# Varying a minibinder against NifZ

The binder covered a sheet of strands on the nitrogen fixation protein NifZ, together with the neighbouring loops, a surface where aromatic and aliphatic patches lay among charged side chains. The 93-residue minibinder reached it through an N-terminal loop and two helices. All structures and binding outcomes here were computed predictions, with nothing measured experimentally.

Target sequence: MRPAYEFGDEVRVLRNVRNDGTYPGEATGALLIRRGSTGFVRDVGTFLQDQIIYTVHFLDSDRVVGCREEELQPADAPWIPSRFEFRDRVASRLPLAIQGRVLVQAGEIGEVIRVVRDQPGGVAYHVHFNDRNTLLVPETALIEAEHDA

Starting binder: PPFSRFGPFFGAGPYTMGKYLYLLQELAVHAQMLLRRGEVKTPKQRRRDRRFAERLMDKLDELERSPELEAEERALAREVRRILREVFRQLAQ

Co-folded model of the target and the binder:
């Protein structure tokens, strides 16, 4: 498998990069690099024959972080920022209805199953609510889910 | 060998030296690699290298403004700046 990137290439992370326990000085699960951040490829390694790993220097955050190839895109490729990503728990800010029938109450928790970036009106999401409703919801109608106590 | 979020390709990590010395050494490595010659660069590659060098210079400027830098760190910053100036000179062609 041939690496897509080389030293000096500027890349953008597509998803939040969290500590899997191997980044010293941070708790497991801690956010290391926020999605949409850019960095420069420092080095490229291959593990066995099926994983290409990049060491990327994120200058704005002063971090050098290992990233998988599938976590990256070229920095000059189209990128529309989004507040949420796949698997994020979100709440509807408003009641959501179809043909006058409310299917989701304000505050109800759902899970993002797809980010939709290439539509009129900006970023939207396929959100699966209450185990029975998957709706296409504009970003402005969602808020971060509250932490359970 | 397992995947690691800490860049296993660089040897000693940030916890074996002071924060500013580590950051400046990382900038020095990048600057030296950009200065390396060994291939004909396309116009696109030259633009990418110039952008990288500009970002390194901006970061270097930020670090040099820190009142916390010690003499060794200031000397390294001056060396990094010298290398980056040579990189810019070569990219101007």
């Amino acid at each position: 498998m041939r690496p897509a990137y080389e030293f000096g290439d500027e890349v953008r992370v597509l998803r939040n990069v969290r500590n899997d326990g191997t980044y010293p000085g941070e708790a497991t699960g801690a956010l290391l690099i926020r999605r949409g951040s850019t960095g420069f490829v420092r080095d490229v390694g291959t593990f066995l024959q099926d994983q290409i790993i990049y060491t990327v220097h994120f200058l704005d955050s002063d971090r050098v972080v290992g990233c998988r190839e599938e976590e990256l895109q070229p920095a000059d490729a189209p990128w529309i920022p989004s507040r949420f990503e796949f698997r994020d728990r979100v709440a509807s800010r408003l009641p959501l209805a179809i043909q006058g029938r409310v299917l989701v109450q304000a505050g109800e928790i759902g899970e993002v199953i797809r980010v939709v970036r290439d539509q009129p009106g900006g970023v939207a999401y396929h959100v699966h609510f209450n185990d029975r409703n998957t709706l296409l919801v504009p970003e402005t109608a969602l808020i971060e889910a509250e932490h359970d106590a | 060998p397992p995947f690691s979020r800490f860049g296993p390709f660089f040897g000693a990590g940030p916890y074996t030296m002071g924060k500013y010395l580590y950051l400046l050494q990382e900038l020095a490595v990048h600057a030296q690699m950009l200065l390396r010659r060994g291939e004909v660069k396309t116009p696109k590659q030259r633009r990418r290298d110039r952008r990288f060098a500009e970002r390194l210079m901006d970061k270097l400027d930020e670090l040099e403004r820190s009142p916390e830098l010690e003499a060794e760190e200031r000397a390294l910053a001056r060396e990094v700046r010298r290398i980056l100036r040579e990189v810019f000179r070569q990219l101007a062609q």

Each variant was built on the incumbent, the best design so far, and compared with it.

## The two helices and the N-terminal loop

The first variant changed binder glutamate 26 to tyrosine and phenylalanine 52 to methionine. Glu26, in helix 1, had formed a salt bridge with target Arg42, while Phe52, in helix 2, lay against target Phe7, Gly8 and Phe40. Due to these changes, the predicted interaction was severely undermined. No reliable pose emerged, and either the lost charge pair or the lost ring could have been responsible.

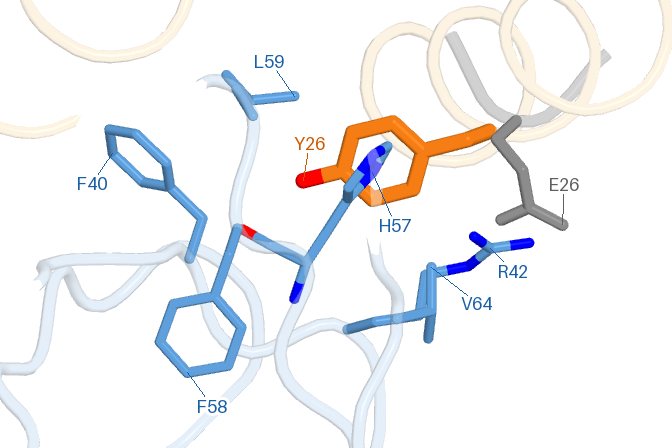
Glutamate 26 to tyrosine, overlaid on the earlier pose near target Arg42 and His57, with the old side chain gray, the new one orange and target residues blue. The close-ups each come from a single predicted structure, whose polar contacts are dashed; the text goes by what most predictions agree on, which may be fewer bonds.

Next came phenylalanine 10 to leucine and arginine 55 to glycine. Loop residue Phe10 had touched target Val64; Arg55, in helix 2, had paired with target Glu10 and Asp60 and leaned on Phe40. With these changes, predicted recognition deteriorated sharply. The binder could not be placed with confidence, perhaps because glycine loosened the helix, though neither change was tested alone.

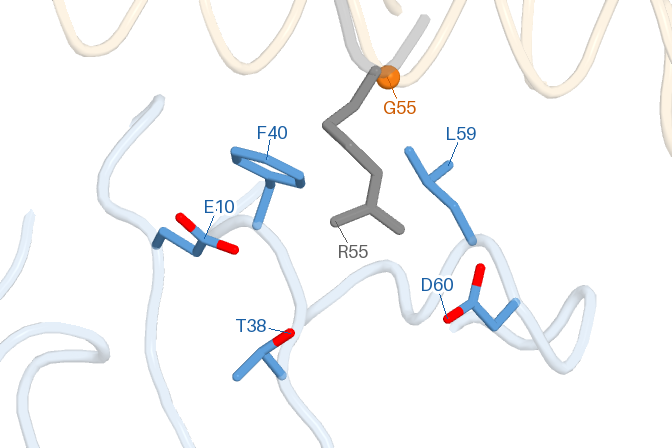
Arginine 55 to glycine, near target Glu10, Phe40 and Asp60.

Arginine 55 to alanine was then combined with leucine 23 to isoleucine, at a helix 1 position touching target Asp62. When these were introduced, the modelled complex was tighter, and the variant became the incumbent. Ile23 still met target Asp62, Ala55 still met target Phe40, and binder Arg37 gained packing and a hydrogen bond with target Phe7. The Arg55 salt bridges therefore seemed dispensable, and alanine probably supported the helix better than glycine had.

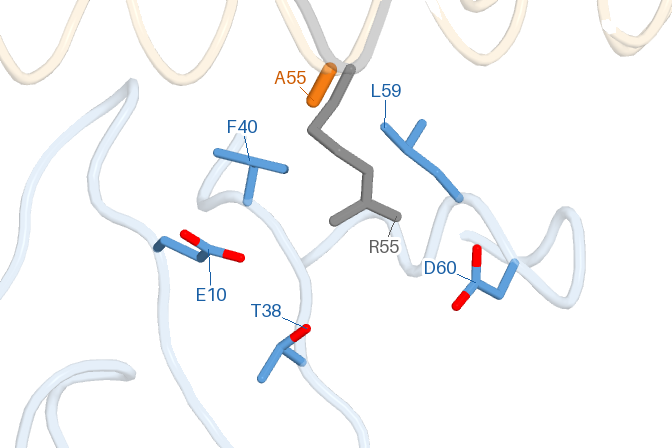
Arginine 55 to alanine, near target Glu10, Phe40 and Asp60.

In helix 2, arginine 48 to leucine accompanied arginine 51 to alanine. Arg48 had formed salt bridges with target Glu6 and Asp9, and Arg51 had paired with target Glu10 while touching Phe40. The sequence containing both was predicted to bind far more loosely. It had no dependable pose, suggesting that this acidic stretch needed positive partners.

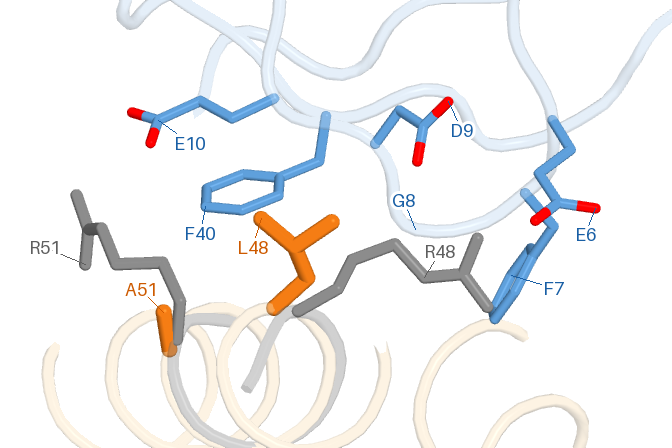
Arginine 48 to leucine and arginine 51 to alanine, near target Glu6, Asp9 and Glu10.

Tyrosine 15 to tryptophan was tried with valine 29 to threonine. Tyr15, in the loop, had touched target Pro24 and Gly25, hydrogen bonding to the proline's backbone; Val29, in helix 1, had touched target Arg42. Placed in the incumbent, the pair left predicted binding about where it was and was not kept. Trp15 retained only the proline packing and Thr29 grazed the arginine, so the lost contacts apparently mattered little.

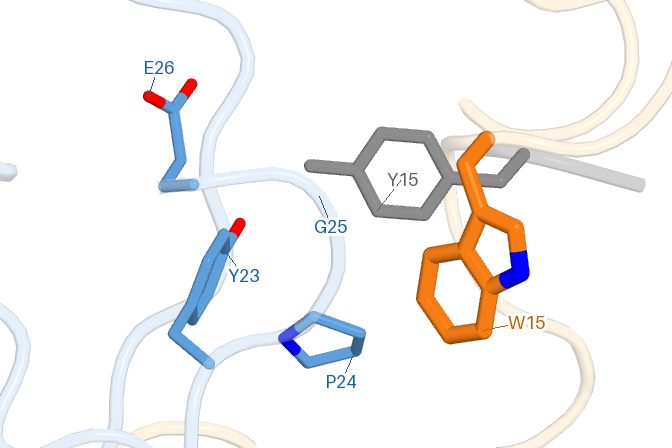
Tyrosine 15 to tryptophan, near target Pro24 and Gly25.

## Around target Phe7, Phe40 and Leu59

Phenylalanine 9 to glutamine came with phenylalanine 52 to tyrosine. Loop residue Phe9 had only brushed target Thr55, whereas Phe52 covered target Phe7, Gly8 and Phe40. The incumbent remained the better predicted binder. Tyr52 held the same patch and Gln9 made no lasting contact; elsewhere, loop contacts shifted and binder Arg37 lost its hydrogen bond. The hydroxyl may have suited this nonpolar patch poorly, or the loop may have needed Phe9.

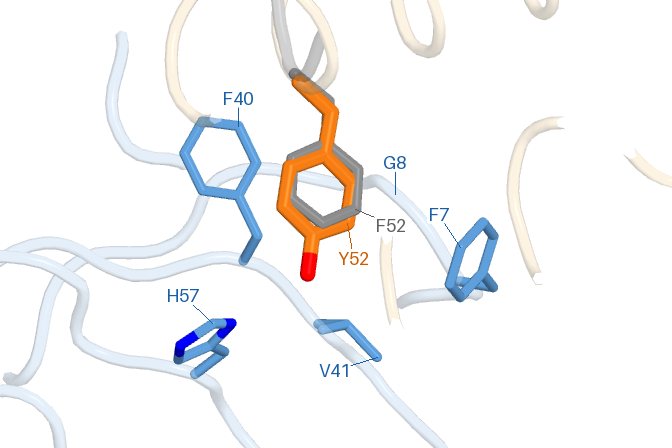
Phenylalanine 52 to tyrosine, near target Phe7, Gly8 and Phe40.

Arginine 48 to histidine and leucine 56 to isoleucine altered the helix 2 residues facing target Glu6 and Asp9, and target Leu59, respectively. Due to these changes, the computed interaction was undermined. His48 hydrogen bonded to target Asp9 without salt bridges, and Ile56 scarcely reached its partner. A shorter, mostly neutral histidine and a differently branched isoleucine could each have contributed.

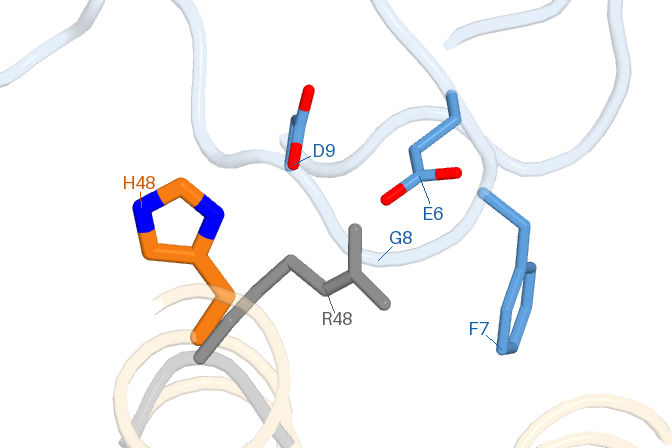
Arginine 48 to histidine, near target Glu6 and Asp9.

Arginine 37 to asparagine was paired with phenylalanine 52 to aspartate. Both old residues had rested against target Phe7, with Arg37 also bonding to its backbone from helix 1. Predicted recognition deteriorated greatly. No trustworthy pose remained. Aspartate plausibly put an unwelcome charge on a nonpolar patch bordered by acids, although shortening Arg37 may also have hurt.

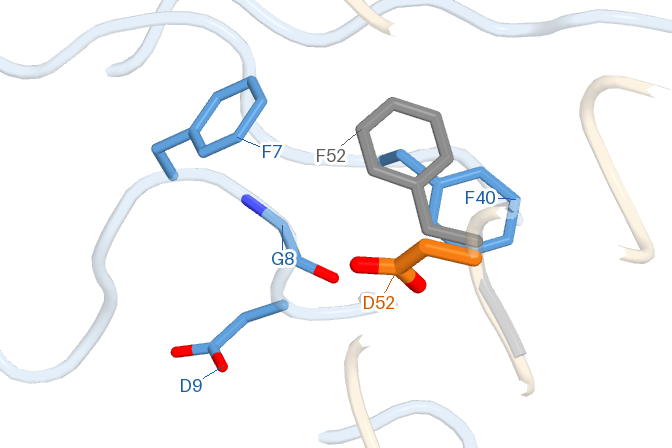
Phenylalanine 52 to aspartate, overlaid on the earlier pose near target Phe7, Asp9 and Phe40.

The next changes were phenylalanine 10 to glutamine and leucine 27 to phenylalanine. Phe10 by now had no persistent target contact, and Leu27, in helix 1, skimmed target His57 and Leu59. When both were introduced, the modelled complex was weaker. Phe27 met those residues more fully, while binder Arg51 lost contact with target Phe40. The contacts did not clearly explain the decline.

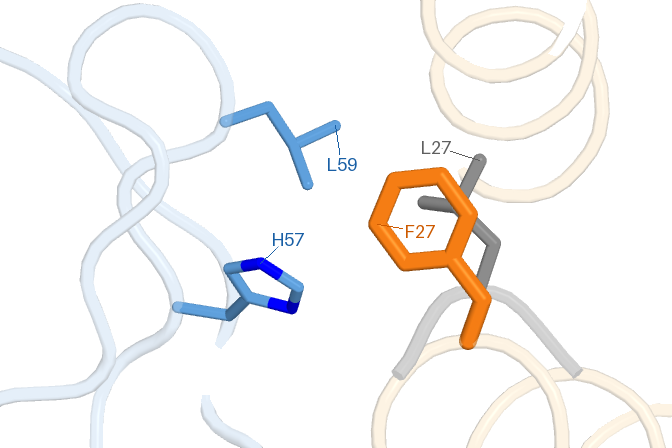
Leucine 27 to phenylalanine, near target His57 and Leu59.

## The binder's loop and the target's acidic edge

Arginine 5 to tyrosine accompanied arginine 51 to isoleucine. Loop residue Arg5 had nestled among target Val17, Tyr23, Leu32 and Val65, hydrogen bonding to Thr22 and Gly66 and pairing with Glu71; Arg51 had paired with target Glu10. This sequence was predicted to bind more loosely. Tyr5 merely touched target Val17, Asp20 and Gly66, and Ile51 only target Phe40. Packing apparently could not replace the lost polar interactions.

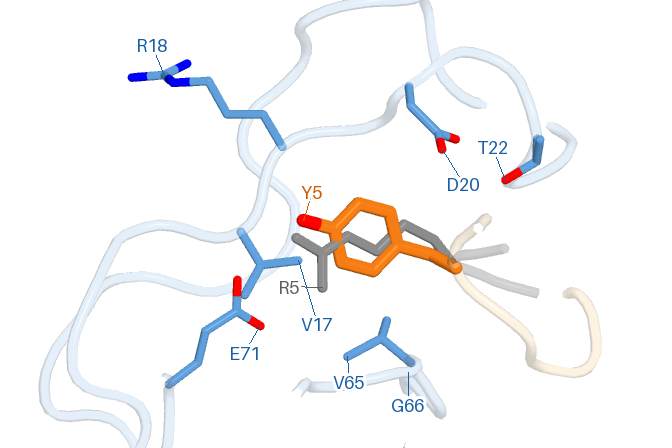
Arginine 5 to tyrosine, near target Val17, Asp20, Gly66 and Glu71.

Phenylalanine 9 to asparagine, beside target Thr55, was combined with arginine 51 to alanine, opposite target Glu10 and Phe40. Placed in the incumbent, they shifted predicted binding unfavorably. Asn9 remained marginal, while Ala51 lost the salt bridge and most of the packing. That implicated Arg51, although an effect on the loop could not be excluded.

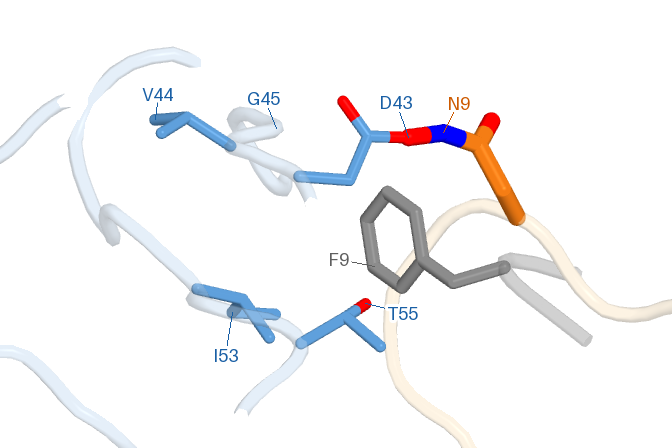
Phenylalanine 9 to asparagine, near target Ile53 and Thr55.

Arginine 48 to glutamate, made alone, reversed the charge that had paired with target Glu6 and Asp9. The incumbent was by far the better predicted binder. The variant found no convincing pose, most likely because attraction to those carboxylates had become repulsion.

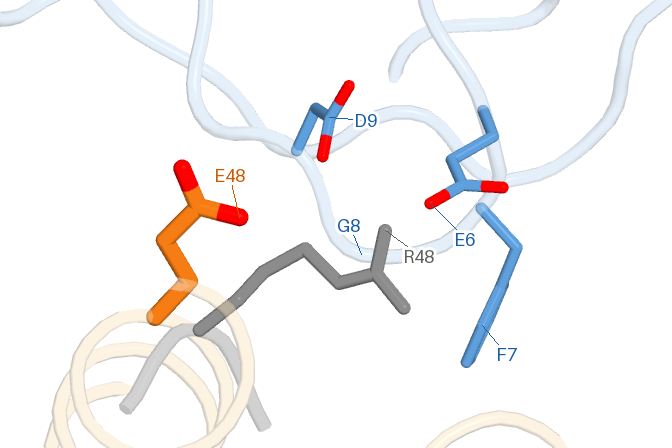
Arginine 48 to glutamate, near target Glu6 and Asp9.

## Helix 1 beside target Phe7 and Arg42

Leucine 34 to phenylalanine enlarged a side chain resting on target Phe7. Due to this change, the predicted interaction was badly undermined. The binder's placement became uncertain; possibly the rigid ring could not fit where leucine had.

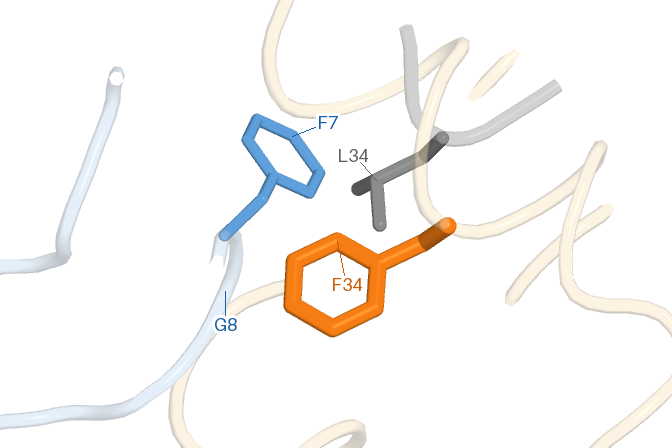
Leucine 34 to phenylalanine, near target Phe7 and Gly8.

Methionine 33 to arginine altered the adjacent residue, which also touched target Phe7. With this change, predicted recognition improved, and the variant became the incumbent. Arg33 kept that contact, hydrogen bonded to the backbone of target Arg42 and formed a salt bridge with target Asp43. Its aliphatic stem seemingly did methionine's job while its charged tip reached new partners.

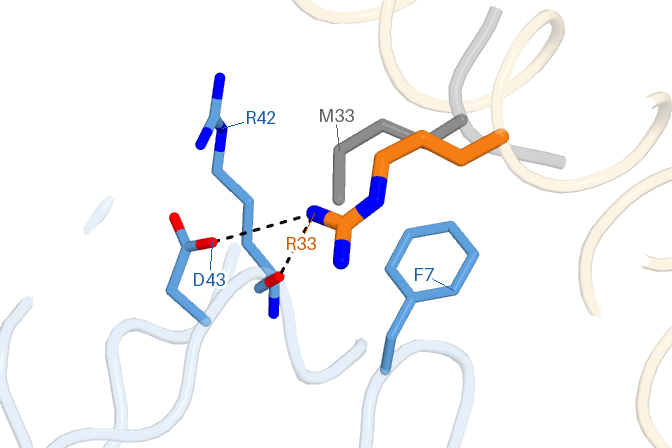
Methionine 33 to arginine, near target Phe7, Arg42 and Asp43.

Tyrosine 15 to asparagine came with valine 29 to glutamate. Tyr15 had lain against target Pro24, while Val29 now lacked a consistent contact. When these were introduced, the modelled complex was tighter, and both were carried forward. Asn15 had no regular target partner, but Glu29 formed a salt bridge with target Arg42, and binder Arg5 no longer sat close to the like-charged target Arg68. The new bridge was a plausible cause, though it was not isolated.

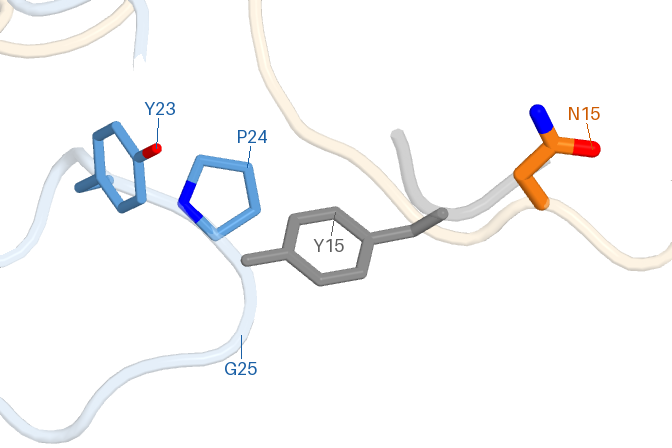
Tyrosine 15 to asparagine, near target Tyr23 and Pro24.

Histidine 30 to tyrosine replaced a ring that touched target Arg42 and hydrogen bonded to target His57. This sequence was predicted to bind about as tightly, and the incumbent stayed. Tyr30 preserved both interactions and reached target Phe7, while binder Leu56 lost target Leu59. Gain and loss may have cancelled.

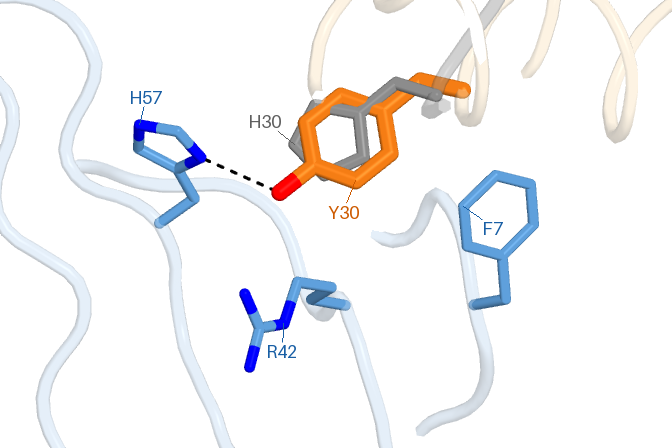
Histidine 30 to tyrosine, near target Phe7, Arg42 and His57.

Glutamate 26 to lysine reversed the charge of a salt bridge partner of target Arg42. Placed in the incumbent, it shifted predicted binding unfavorably. Binder Lys26 and Arg33 both now held positive charge near that arginine, pointing to repulsion as well as the lost bridge.

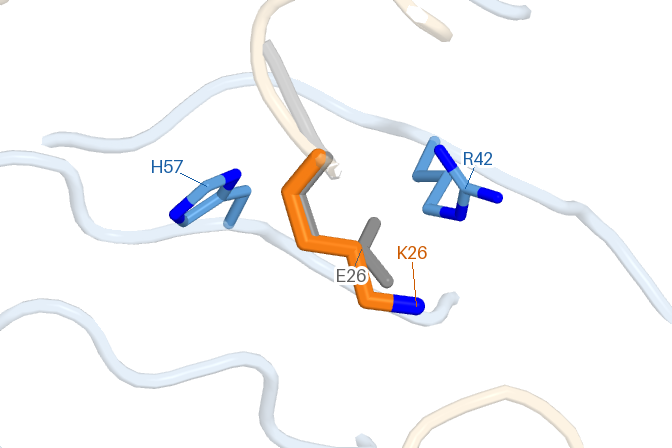
Glutamate 26 to lysine, near target Arg42 and His57.

Leucine 27 to alanine was combined with glutamate 29 to alanine. Leu27 had lightly touched target His57 and Leu59, and Glu29 had paired with target Arg42. The incumbent was much the better predicted binder. Ala27 only grazed the histidine and Ala29 the arginine. The missing bridge probably mattered, but earlier incumbents had managed without it, so Leu27 may also have supported the binder's fold.

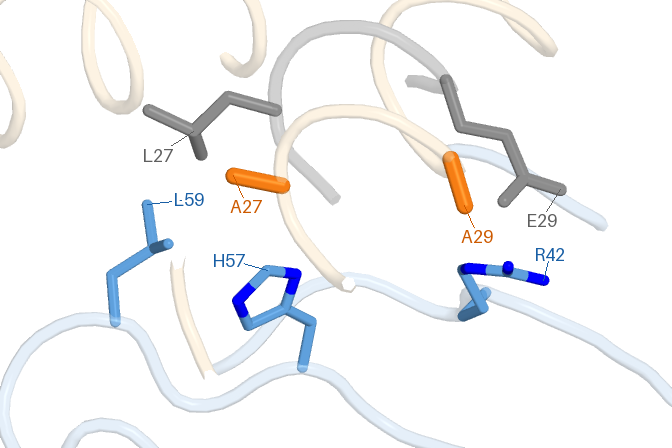
Leucine 27 to alanine and glutamate 29 to alanine, near target Arg42, His57 and Leu59.

## The whole interface

The best design carried leucine 23 to isoleucine, arginine 55 to alanine, methionine 33 to arginine, tyrosine 15 to asparagine and valine 29 to glutamate. It was predicted to bind far better than the starting binder, with a confidently modelled interface.

Final binder: PPFSRFGPFFGAGPNTMGKYLYILQELAEHAQRLLRRGEVKTPKQRRRDRRFAEALMDKLDELERSPELEAEERALAREVRRILREVFRQLAQ

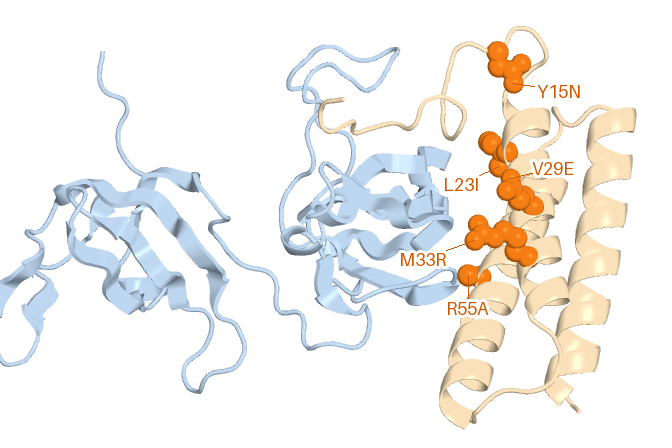
The final complex, with the target pale blue, the binder pale orange and side chains that differ from the start as orange spheres.

The predictions favored matched charges around a closely fitted nonpolar patch. On the binder, that meant Arg48 and probably Arg51 facing target Glu6, Asp9 and Glu10, glutamates at 26 and 29 facing target Arg42, and Arg33 reaching target Asp43. Binder Leu34, Arg37 and Phe52 surrounded target Phe7, and Arg5 appeared to anchor the binder's loop. Position 30 accepted either hydrogen-bonding ring tried, alanine sufficed at 55, and position 15 needed no aromatic.

The predictions argued most directly against reversing the charge at binder position 26 or 48 and against phenylalanine at 34. Paired changes also cautioned against glycine at 55 and against replacing Phe52, Leu27 or the loop's Phe9 and Phe10, even where target contacts looked slight.